The target was a zinc finger DksA/TraR C4-type domain-containing protein from a bacterium of the candidate phyla, and the sequence used may be only one domain of it. Proteins of the DksA family are best known for binding RNA polymerase and adjusting transcription. The binder was a nanobody, a single antibody domain of 123 residues. Every structure and every verdict on binding below was computed; none was measured. Both chains are numbered sequentially from their first residue, so the nanobody numbers do not follow an antibody scheme.

Target sequence: MNTKQYQQALEDEQHIVVAELRTLGVENPENPGDWITTSSGVNEADENVVADRTEDWAARRATLALLETRYKNIIRALNKIEAGTYGTCEICNNAIETARLDANPAARTCKTHLEAEGELEN

Starting nanobody: QVQLQESGGGLVQAGSSLRLACAATGSTSSLYAMGWYRQAPGKQRGMVAIINNYGDWVYADSVKGRFTISRDNAKNTVYLQMNSLKPEDTATYYCHAQGGSRPGRPSGSGNYWGQGTQVTVSS

Backbone model:
């Protein structure tokens, strides 16, 4: 499998996701000075401060969780490219369809296991 | 501008299933994520399940294994399949959509909420 196109697409998306995470203003506690987010006590511990927009804060935290998940999947796919294991379904070990990888280079599962992909550990 | 229309709520017995749907109309090409939140009387609105354009998802721990979120991108519709319903699932369920066309730009008013649909689970 030629992975150069997928590596480029993943690196491009990584920059986009990092930029969105930095727009949300959350510092990565595992790598200070990097704006890659993880849920920390600073942002989530302030839920006791009831703001007018409590619903918007809950949605913001959920959006952060989605972006963090996407970031982890991008990094996982890049590591698979480096290790030579890219393109294999994590559930059944069959090859992931080329059309699926073209649409989502960070896919972890084949089309048959698409809905089970979300059950996988981050 | 996005409008969200929920459907599928109702009154059911514990152990039953329901399927919620939320259709988005308007400027839907800017939506990044859609999902479901719920609010019981006297409680704050909490996330139930969300899904993005790539099929990545997050569930609340209390619904994991019982609820399944899915998205039909062609119809701009998100679904929540709720199985093994419990009385504690009783709440108003709100559809939410997050707009934000590109990371690194200020998102405008990218939070859209539906009017809610009631789910009541009797024991």
């Amino acid at each position: 499998m030629n992975t150069k196109q997928y590596q480029q697409a993943l690196e491009d998306e990584q920059h986009i996701v990092v930029a969105e995470l930095r727009t949300l203003g959350v510092e990565n506690p595992e790598n200070p000075g990097d704006w890659i987010t993880t849920s920390s006590g600073v942002n989530e511990a302030d839920e006791n401060v009831v703001a007018d927009r409590t619903e918007d804060w809950a949605a913001r935290r959920a959006t952060l969780a989605l972006l963090e998940t996407r970031y982890k999947n991008i990094i996982r796919a890049l590591n698979k490219i480096e290790a030579g294991t890219y393109g294999t379904c994590e559930i059944c070990n069959n090859a992931i369809e080329t059309a699926r990888l073209d649409a989502n280079p960070a896919a972890r599962t084949c089309k048959t296991h698409l809905e089970a992909e979300g059950e996988l550990e981050n | 501008q996005v409008q969200l229309q929920e459907s599928g709520g109702g009154l059911v017995q514990a152990g039953s299933s329901l399927r919620l749907a939320c259709a988005a109309t308007g400027s839907t090409s800017s939506l990044y994520a859609m999902g479901w939140y719920r609010q019981a009387p006297g409680k704050q609105r909490g996330m139930v399940a969300i899904i993005n354009n790539y099929g990545d998802w997050v569930y609340a721990d209390s619904v994991k294994g019982r609820f399944t979120i899915s998205r039909d991108n062609a119809k701009n519709t998100v679904y929540l399949q709720m199985n093994s319903l419990k009385p504690e699932d009783t709440a108003t369920y709100y559809c939410h959509a997050q707009g934000g066309s590109r990371p690194g730009r200020p998102s405008g008013s990218g939070n859209y909420w539906g009017q809610g649909t009631q789910v009541t689970v009797s024991s």

The site was almost entirely helical. It drew on target residues between Glu13 and Leu24, a long stretch from Thr54 to Asn73, and shorter pieces around Arg100 to Asn104 and Leu114 to Glu119. Its middle was greasy, with Ala59, Ala62, Leu66 and Leu67, while charged residues such as Glu13, Glu20, Asp56, Arg60 and Arg70 lay among and around them. In the starting pose the binder's CDR2 covered much of this ground: Ile50, Asn52 and Val58 touched Leu66, Tyr54 lay against Glu13 and Arg70, and Asp56 formed a salt bridge with Arg70. Framework residue Trp113 hydrogen-bonded to the target's Asp56.

Trial 1 put valine in place of Pro103, in CDR3. It outperformed the starting design in silico and became the parent. Pro103 had made no steady contact, whereas Val103 packed against the target's Leu24, Arg60 and Thr63. The pose also moved, and the binder's Tyr37 and Met47 both reached Ala62. A compact, greasy side chain probably suited the mixed surface beside Leu24, though the shift may have contributed too.

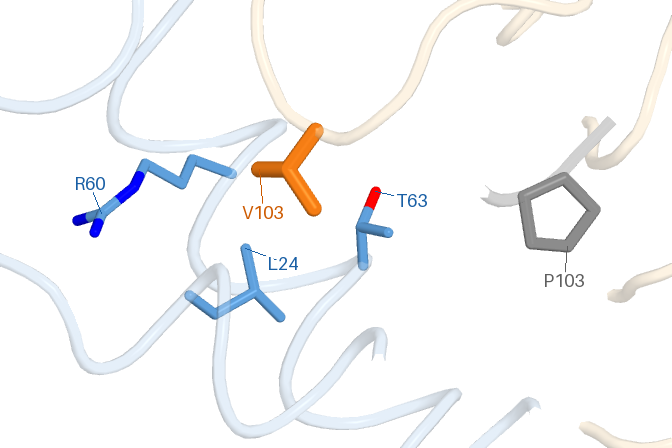
Valine in place of Pro103, with the old binder laid onto the new pose, near target residues Leu24, Arg60 and Thr63; the old side chain is gray, the new one orange and the target's residues blue. The close-ups each come from a single predicted structure, whose polar contacts are dashed; the text follows the consensus of the predictions, so the two can differ.

Trial 2 put isoleucine in place of Val58, in CDR2. The replacement scored above the parent and was carried forward. Both side chains packed on Ala65 and Leu66, so the direct contacts were the same in kind. Around them the pose shifted: Tyr32 gained contacts with Glu20 and Thr63 and a hydrogen bond to Thr23, while Tyr37 let go of Ala58 and Ala62. Isoleucine's slightly larger greasy surface may have helped, but the contacts did not settle the matter.

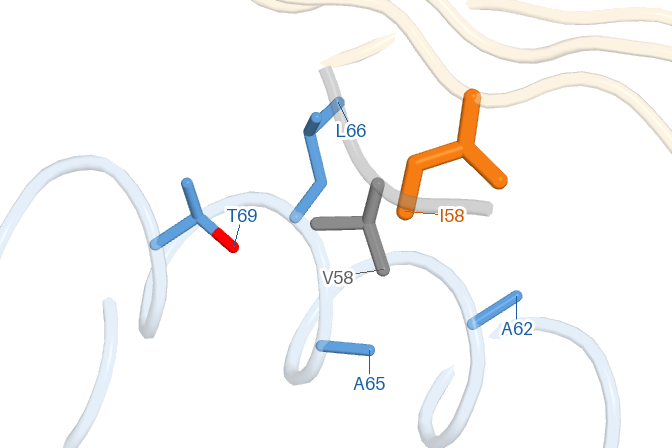
Isoleucine in place of Val58, near target residues Ala62, Ala65, Leu66 and Thr69.

Trial 3 made two replacements at once: tyrosine in place of Ala33, in CDR1, and leucine in place of Ser101, in CDR3. Together they were predicted to strengthen binding, and the double variant became the parent. Ala33 had hardly reached Thr63, while Tyr33 packed on both Thr63 and Leu66. Ser101 had touched nothing steadily, and Leu101 now lay against Ile16. Tyr37 regained Ala58 and Ala62, and Tyr54 picked up Asn104, but Tyr32 lost the contacts it had gained in trial 2. Larger side chains plausibly covered more of the greasy surface; how much each contributed was left open.

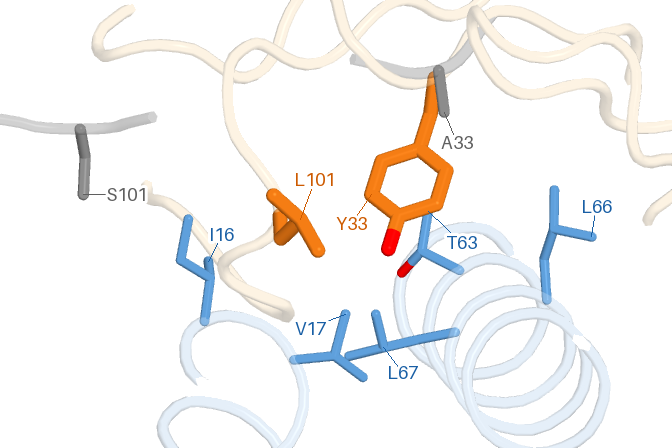
Tyrosine in place of Ala33 and leucine in place of Ser101, with the old binder laid onto the new pose, near target residues Ile16, Val17, Thr63, Leu66 and Leu67.

Trial 4 put glutamine in place of the binder's Asp56, in CDR2. It scored far below the parent, which was kept. Asp56 had held a salt bridge with the target's Arg70; Gln56 made only faint contacts with Arg70 and its neighbors Leu66, Thr69 and Asn73. Glutamine is polar but uncharged, so losing the ionic pair was a likely cause. The pose moved as well, and Tyr37 and Met47 lost their packing on Ala62.

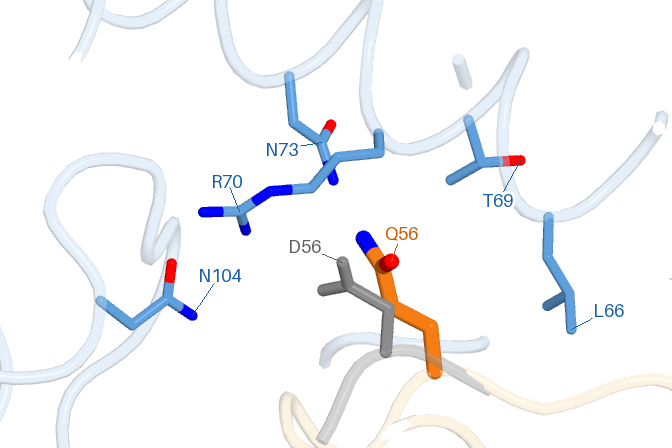
Glutamine in place of the binder's Asp56, near target residues Leu66, Thr69, Arg70, Asn73 and Asn104.

Trial 5 put serine in place of Gly104, in CDR3. It scored level with the parent, which stayed in place. Gly104 had only grazed Arg60, while Ser104 packed on Ala59 and made a hydrogen bond to Thr63 through its backbone. The neighboring Arg105 gained a salt bridge with Glu20 but also sat close to Arg60, a like charge, and Val103 lost its packing on Thr63. These gains and losses may simply have offset one another.

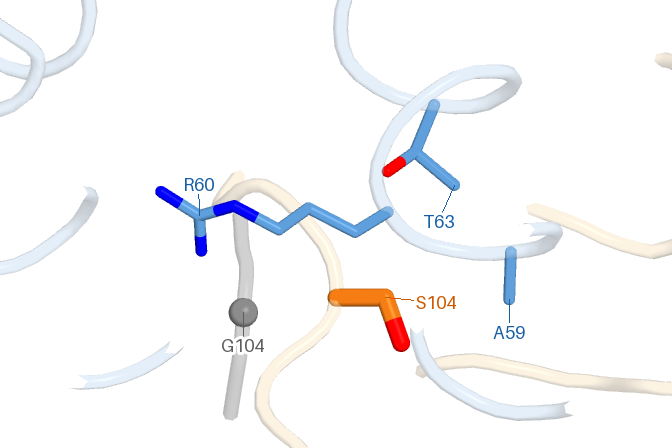
Serine in place of Gly104, near target residues Ala59, Arg60 and Thr63.

Trial 6 combined glutamine in place of the binder's Asp56 with tyrosine in place of Val103. The pair underperformed the parent by a wide margin in silico, and the parent stood. Gln56 again lacked the salt bridge with Arg70. Tyr103 packed on Ala59, Arg60 and Thr63, but the parent's contacts with Leu24 and Leu64 and its backbone hydrogen bond to Glu20 were gone. Trial 4 had already shown a large predicted loss from the glutamine alone; the tyrosine's share could not be read from this pair.

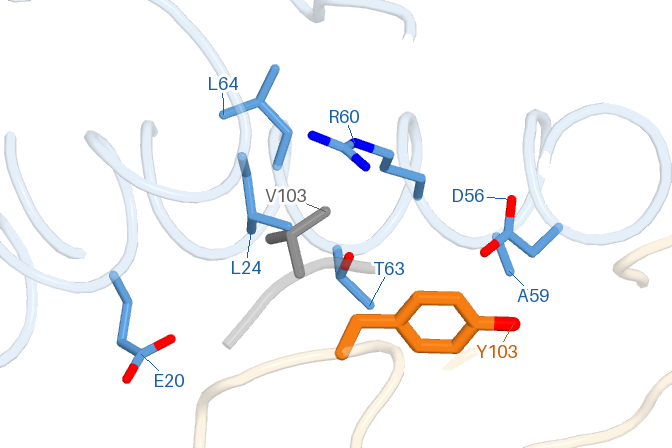
Tyrosine in place of Val103, from the trial that also changed the binder's Asp56, near target residues Glu20, Leu24, Asp56, Ala59, Arg60, Thr63 and Leu64.

Trial 7 tested tyrosine in place of Val103 by itself. It was predicted to weaken binding, so the parent was retained. Val103 had packed on Leu24, Arg60, Thr63 and Leu64, with a backbone hydrogen bond to Glu20; Tyr103 kept none of this. Its neighbor Arg102 also came away from Glu20. The larger aromatic side chain was probably too bulky for the place valine had filled.

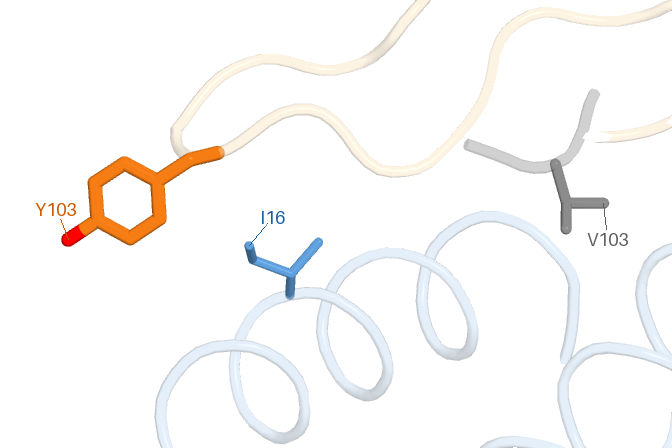
Tyrosine in place of Val103, with the old binder laid onto the new pose, near target residue Ile16.

Trial 8 joined tyrosine in place of Val103 to serine in place of Gly104. This combination fell far below the parent's score, and nothing was carried forward. Neither new residue held a steady contact, so the packing and backbone hydrogen bond of Val103 were lost once more. Serine alone had been neutral and tyrosine alone harmful, yet the contacts did not show why the two together fared so much worse.

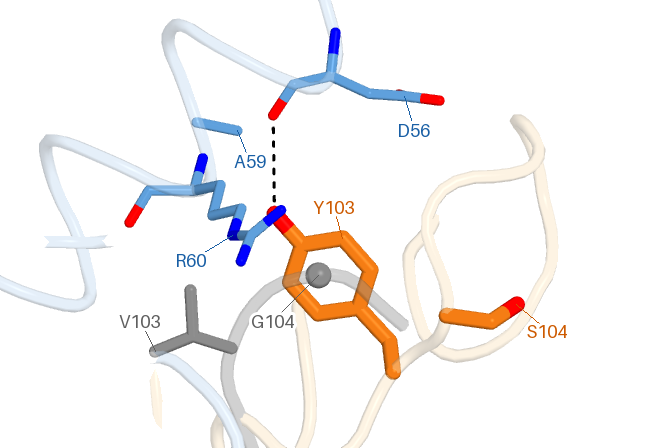
Tyrosine in place of Val103 and serine in place of Gly104, with the old binder laid onto the new pose, near target residues Asp56, Ala59 and Arg60.

Trial 9 put leucine in place of Asn52, in CDR2. It scored far below the parent, which remained. Locally the replacement looked generous: Asn52 had touched only Leu66, while Leu52 packed on Leu66, Leu67 and Arg70. But the pose shifted, Tyr33 lost Leu66, and Tyr37 lost Ala58 and Ala62. Tyr32's new contacts with Glu13 and Ile16 evidently did not make up the difference. The likely lesson was that extra greasy contact at one position could not repay packing lost elsewhere.

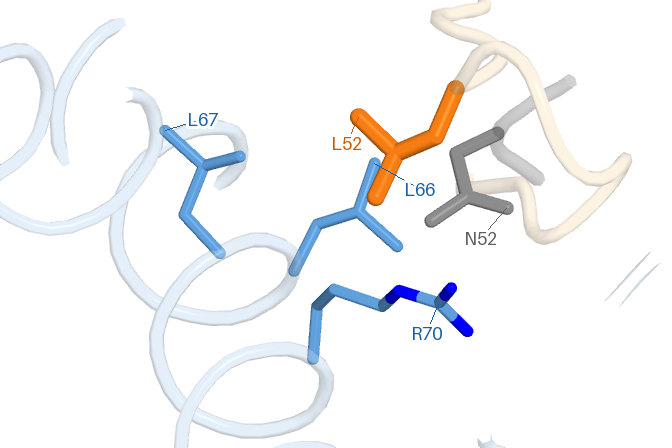
Leucine in place of Asn52, near target residues Leu66, Leu67 and Arg70.

Trial 10 put threonine in place of Tyr54, in CDR2. The replacement was predicted to weaken binding severely, and the parent was kept. Tyr54 had packed on Glu13, Arg70 and Asn104 and hydrogen-bonded to Glu13; Thr54 held nothing steadily. In CDR3, Arg102 lost Glu20, and Val103 lost both Leu24 and its backbone hydrogen bond to Glu20. Threonine was probably too small to span the ground the tyrosine ring had covered.

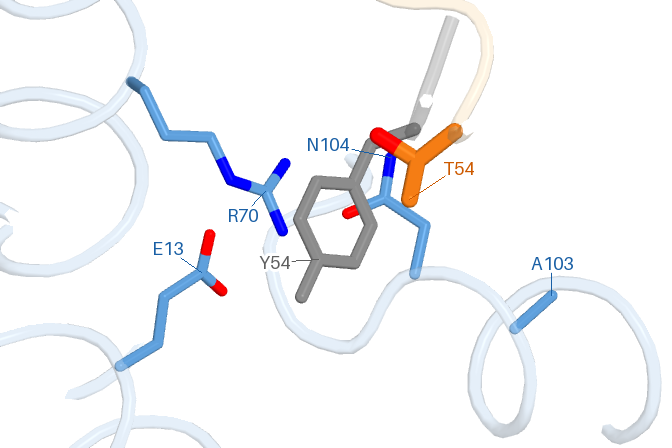
Threonine in place of Tyr54, near target residues Glu13, Arg70, Ala103 and Asn104.

Trial 11 put phenylalanine in place of Val103. It underperformed the parent in silico and was not kept. As with tyrosine, the contacts of Val103 vanished and Arg102 left Glu20. Since phenylalanine lacks tyrosine's hydroxyl, the bulk of the ring, more than its polarity, was the likelier problem.

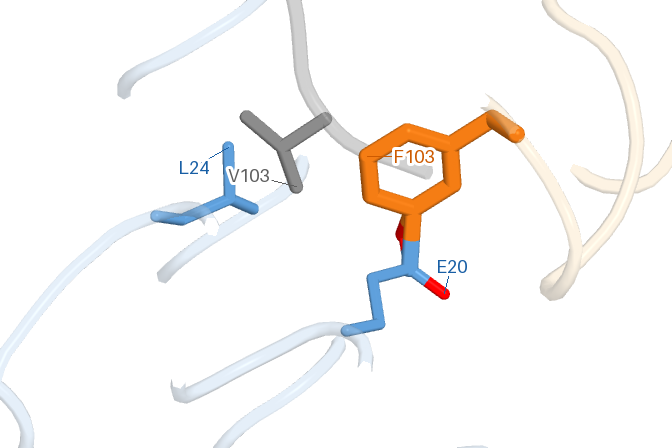
Phenylalanine in place of Val103, with the old binder laid onto the new pose, near target residues Glu20 and Leu24.

Trial 12 put tryptophan in place of Tyr54. It scored below the parent, which held its place. Trp54 still packed on Glu13, Arg70 and Asn104, but the hydrogen bond to Glu13 was absent. Losing that bond, or fitting a larger ring system into the same space, could account for the drop.

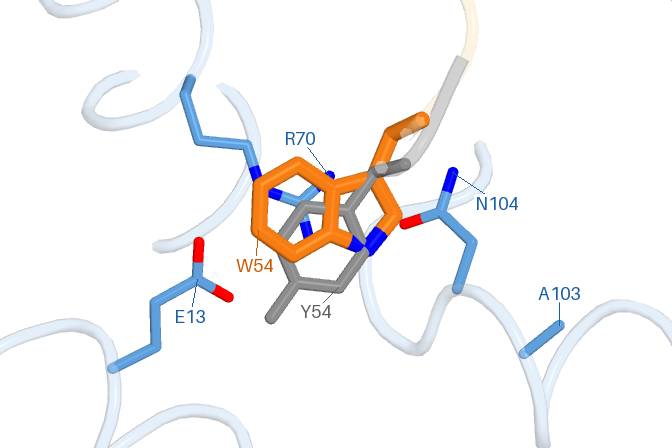
Tryptophan in place of Tyr54, near target residues Glu13, Arg70, Ala103 and Asn104.

Trial 13 put proline in place of Gly55, in CDR2, and serine in place of Arg105, in CDR3. The double variant matched the parent's score, and the parent was left unchanged. Pro55 only brushed Leu114, and position 105 made no steady contact before or after. Trp57 gained Leu114, while Tyr54 lost its packing on Glu13 and Val103 lost Arg60 and Leu64. With both edits made together, opposing individual effects could not be excluded.

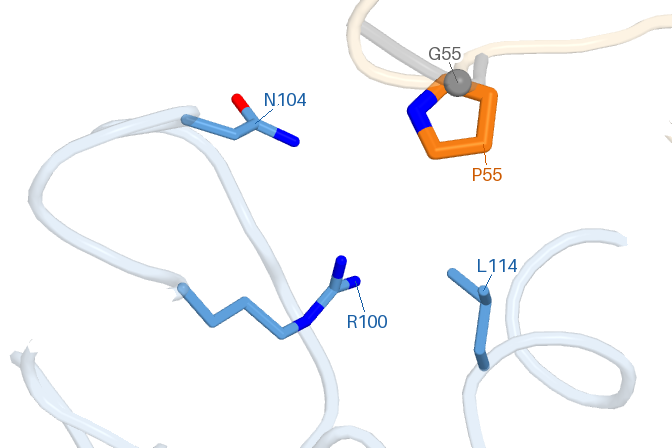
Proline in place of Gly55, from the trial that also changed Arg105, near target residues Arg100, Asn104 and Leu114.

Trial 14 put serine in place of Tyr54. It scored far below the parent, which went forward unaltered. Ser54 made no steady contact, and the packing on Glu13, Arg70 and Asn104 disappeared with the ring. New contacts from Asp56 to Arg70 and from Trp57 to Glu115 did not rescue the prediction. Serine keeps a hydroxyl but has little bulk, which suggested that a hydroxyl alone was not enough here.

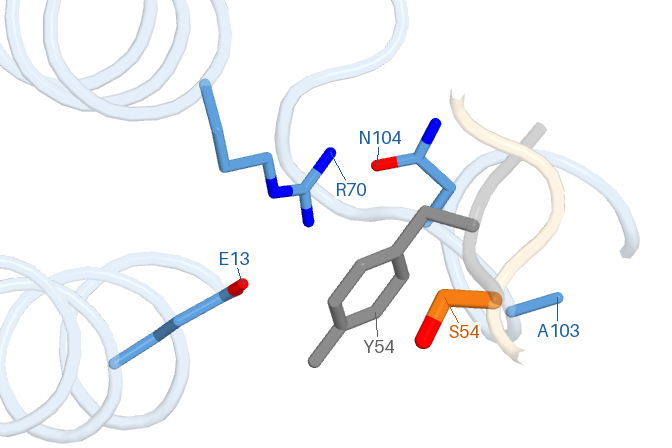
Serine in place of Tyr54, near target residues Glu13, Arg70, Ala103 and Asn104.

Trial 15 put lysine in place of Asn111, late in CDR3. It underperformed the parent heavily in silico and was set aside. Asn111 had made only slight contact with the target's Asp56, whereas Lys111 formed a salt bridge with it. Meanwhile Arg102 lost Glu20, and Val103 lost Leu24 and its backbone hydrogen bond to Glu20. The new ionic pair apparently did not pay for that disruption.

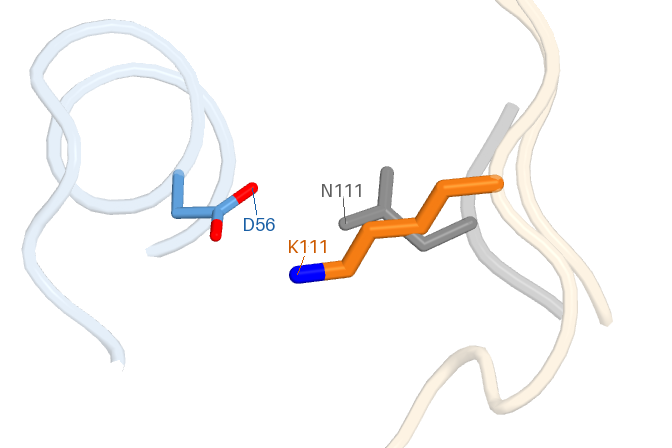
Lysine in place of Asn111, near target residue Asp56.

Trial 16 put phenylalanine in place of Tyr33, in CDR1, and aspartate in place of Asn52, in CDR2. Together they were predicted to weaken binding, and the parent stayed. Phe33 kept Thr63 and Leu66 and added Leu67, but Asp52 lost the contact with Leu66. Trp113 also lost its hydrogen bond to the target's Asp56 and its packing on Ala59. A charged aspartate was a doubtful match for greasy Leu66, yet the pair did not reveal which edit did the harm.

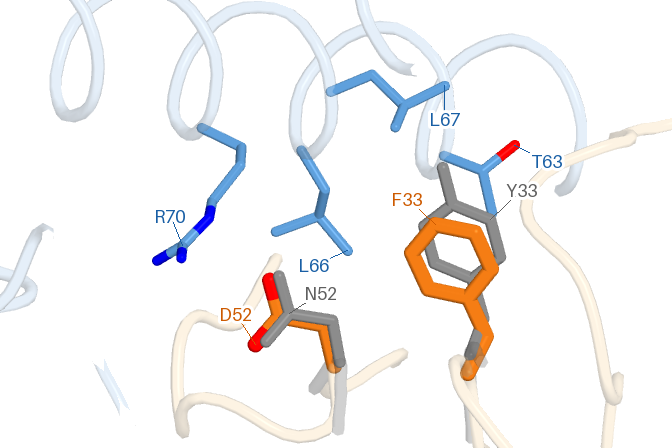
Phenylalanine in place of Tyr33 and aspartate in place of Asn52, near target residues Thr63, Leu66, Leu67 and Arg70.

Trial 17 put histidine in place of Trp57, in CDR2. It scored above the parent and replaced it. Trp57 had packed only on Gly118; His57 packed on Glu115, Glu117 and Gly118, and its side chain hydrogen-bonded to the backbone of Glu115 and Gly118. Ile58 also gained Ala65 and Thr69, although Leu101 lost Ile16. A smaller, polar ring plausibly suited this acidic stretch better than tryptophan.

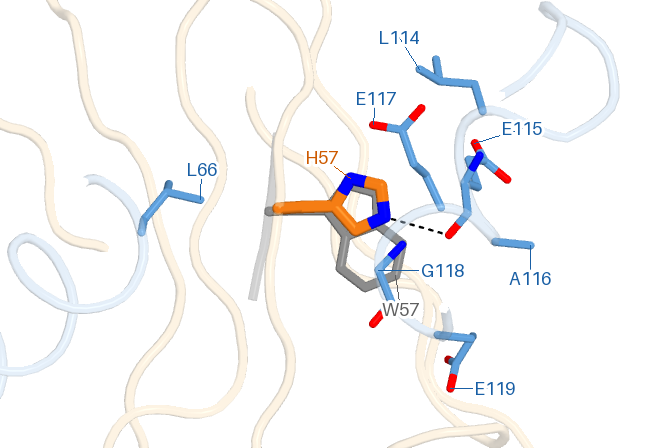
Histidine in place of Trp57, near target residues Leu66, Leu114, Glu115, Ala116, Glu117, Gly118 and Glu119.

That last variant was the best of the series, and it scored far above the starting design. It carried Tyr33, His57, Ile58, Leu101 and Val103.

Final nanobody: QVQLQESGGGLVQAGSSLRLACAATGSTSSLYYMGWYRQAPGKQRGMVAIINNYGDHIYADSVKGRFTISRDNAKNTVYLQMNSLKPEDTATYYCHAQGGLRVGRPSGSGNYWGQGTQVTVSS

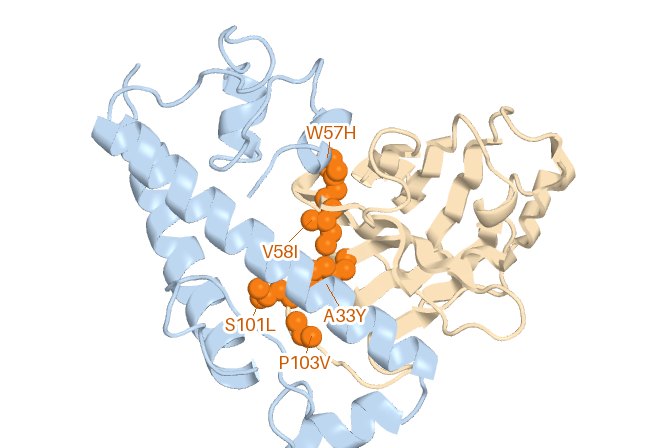
The whole final complex, with the target in pale blue, the binder in pale orange and the side chains that differ from the start as orange spheres.

For this target, the predictions favored a binder that covered the greasy helical middle and met the charges around it with matching polar groups. Position 56 called for an acid facing the target's Arg70; uncharged glutamine failed both alone and in combination. Position 54 called for tyrosine: threonine and serine fared far worse, and tryptophan, though it kept the packing, still fell short. The hydrogen bond to Glu13 was a less certain part of that preference, because it was not among the contacts of the final complex.

Position 103 favored compact, greasy valine over proline, tyrosine and phenylalanine, and bulky aromatics there were best avoided. Isoleucine at 58 and histidine at 57 were each supported by a trial of their own, the histidine with the clearer new contacts. Tyrosine at 33 and leucine at 101 were supported only as a pair, and Leu101 ended against Leu67, not Ile16. Asn52 was best left alone, since leucine scored far worse and aspartate appeared only in a losing pair. Serine at 104 was neutral by itself.

The predictions also warned against judging an edit by its own contacts. Leucine at 52 and lysine at 111 both gained local contacts while the design lost ground, so a new contact was worth having only if the packing of Tyr37 and the hold of CDR3 on Glu20 and Leu24 survived it.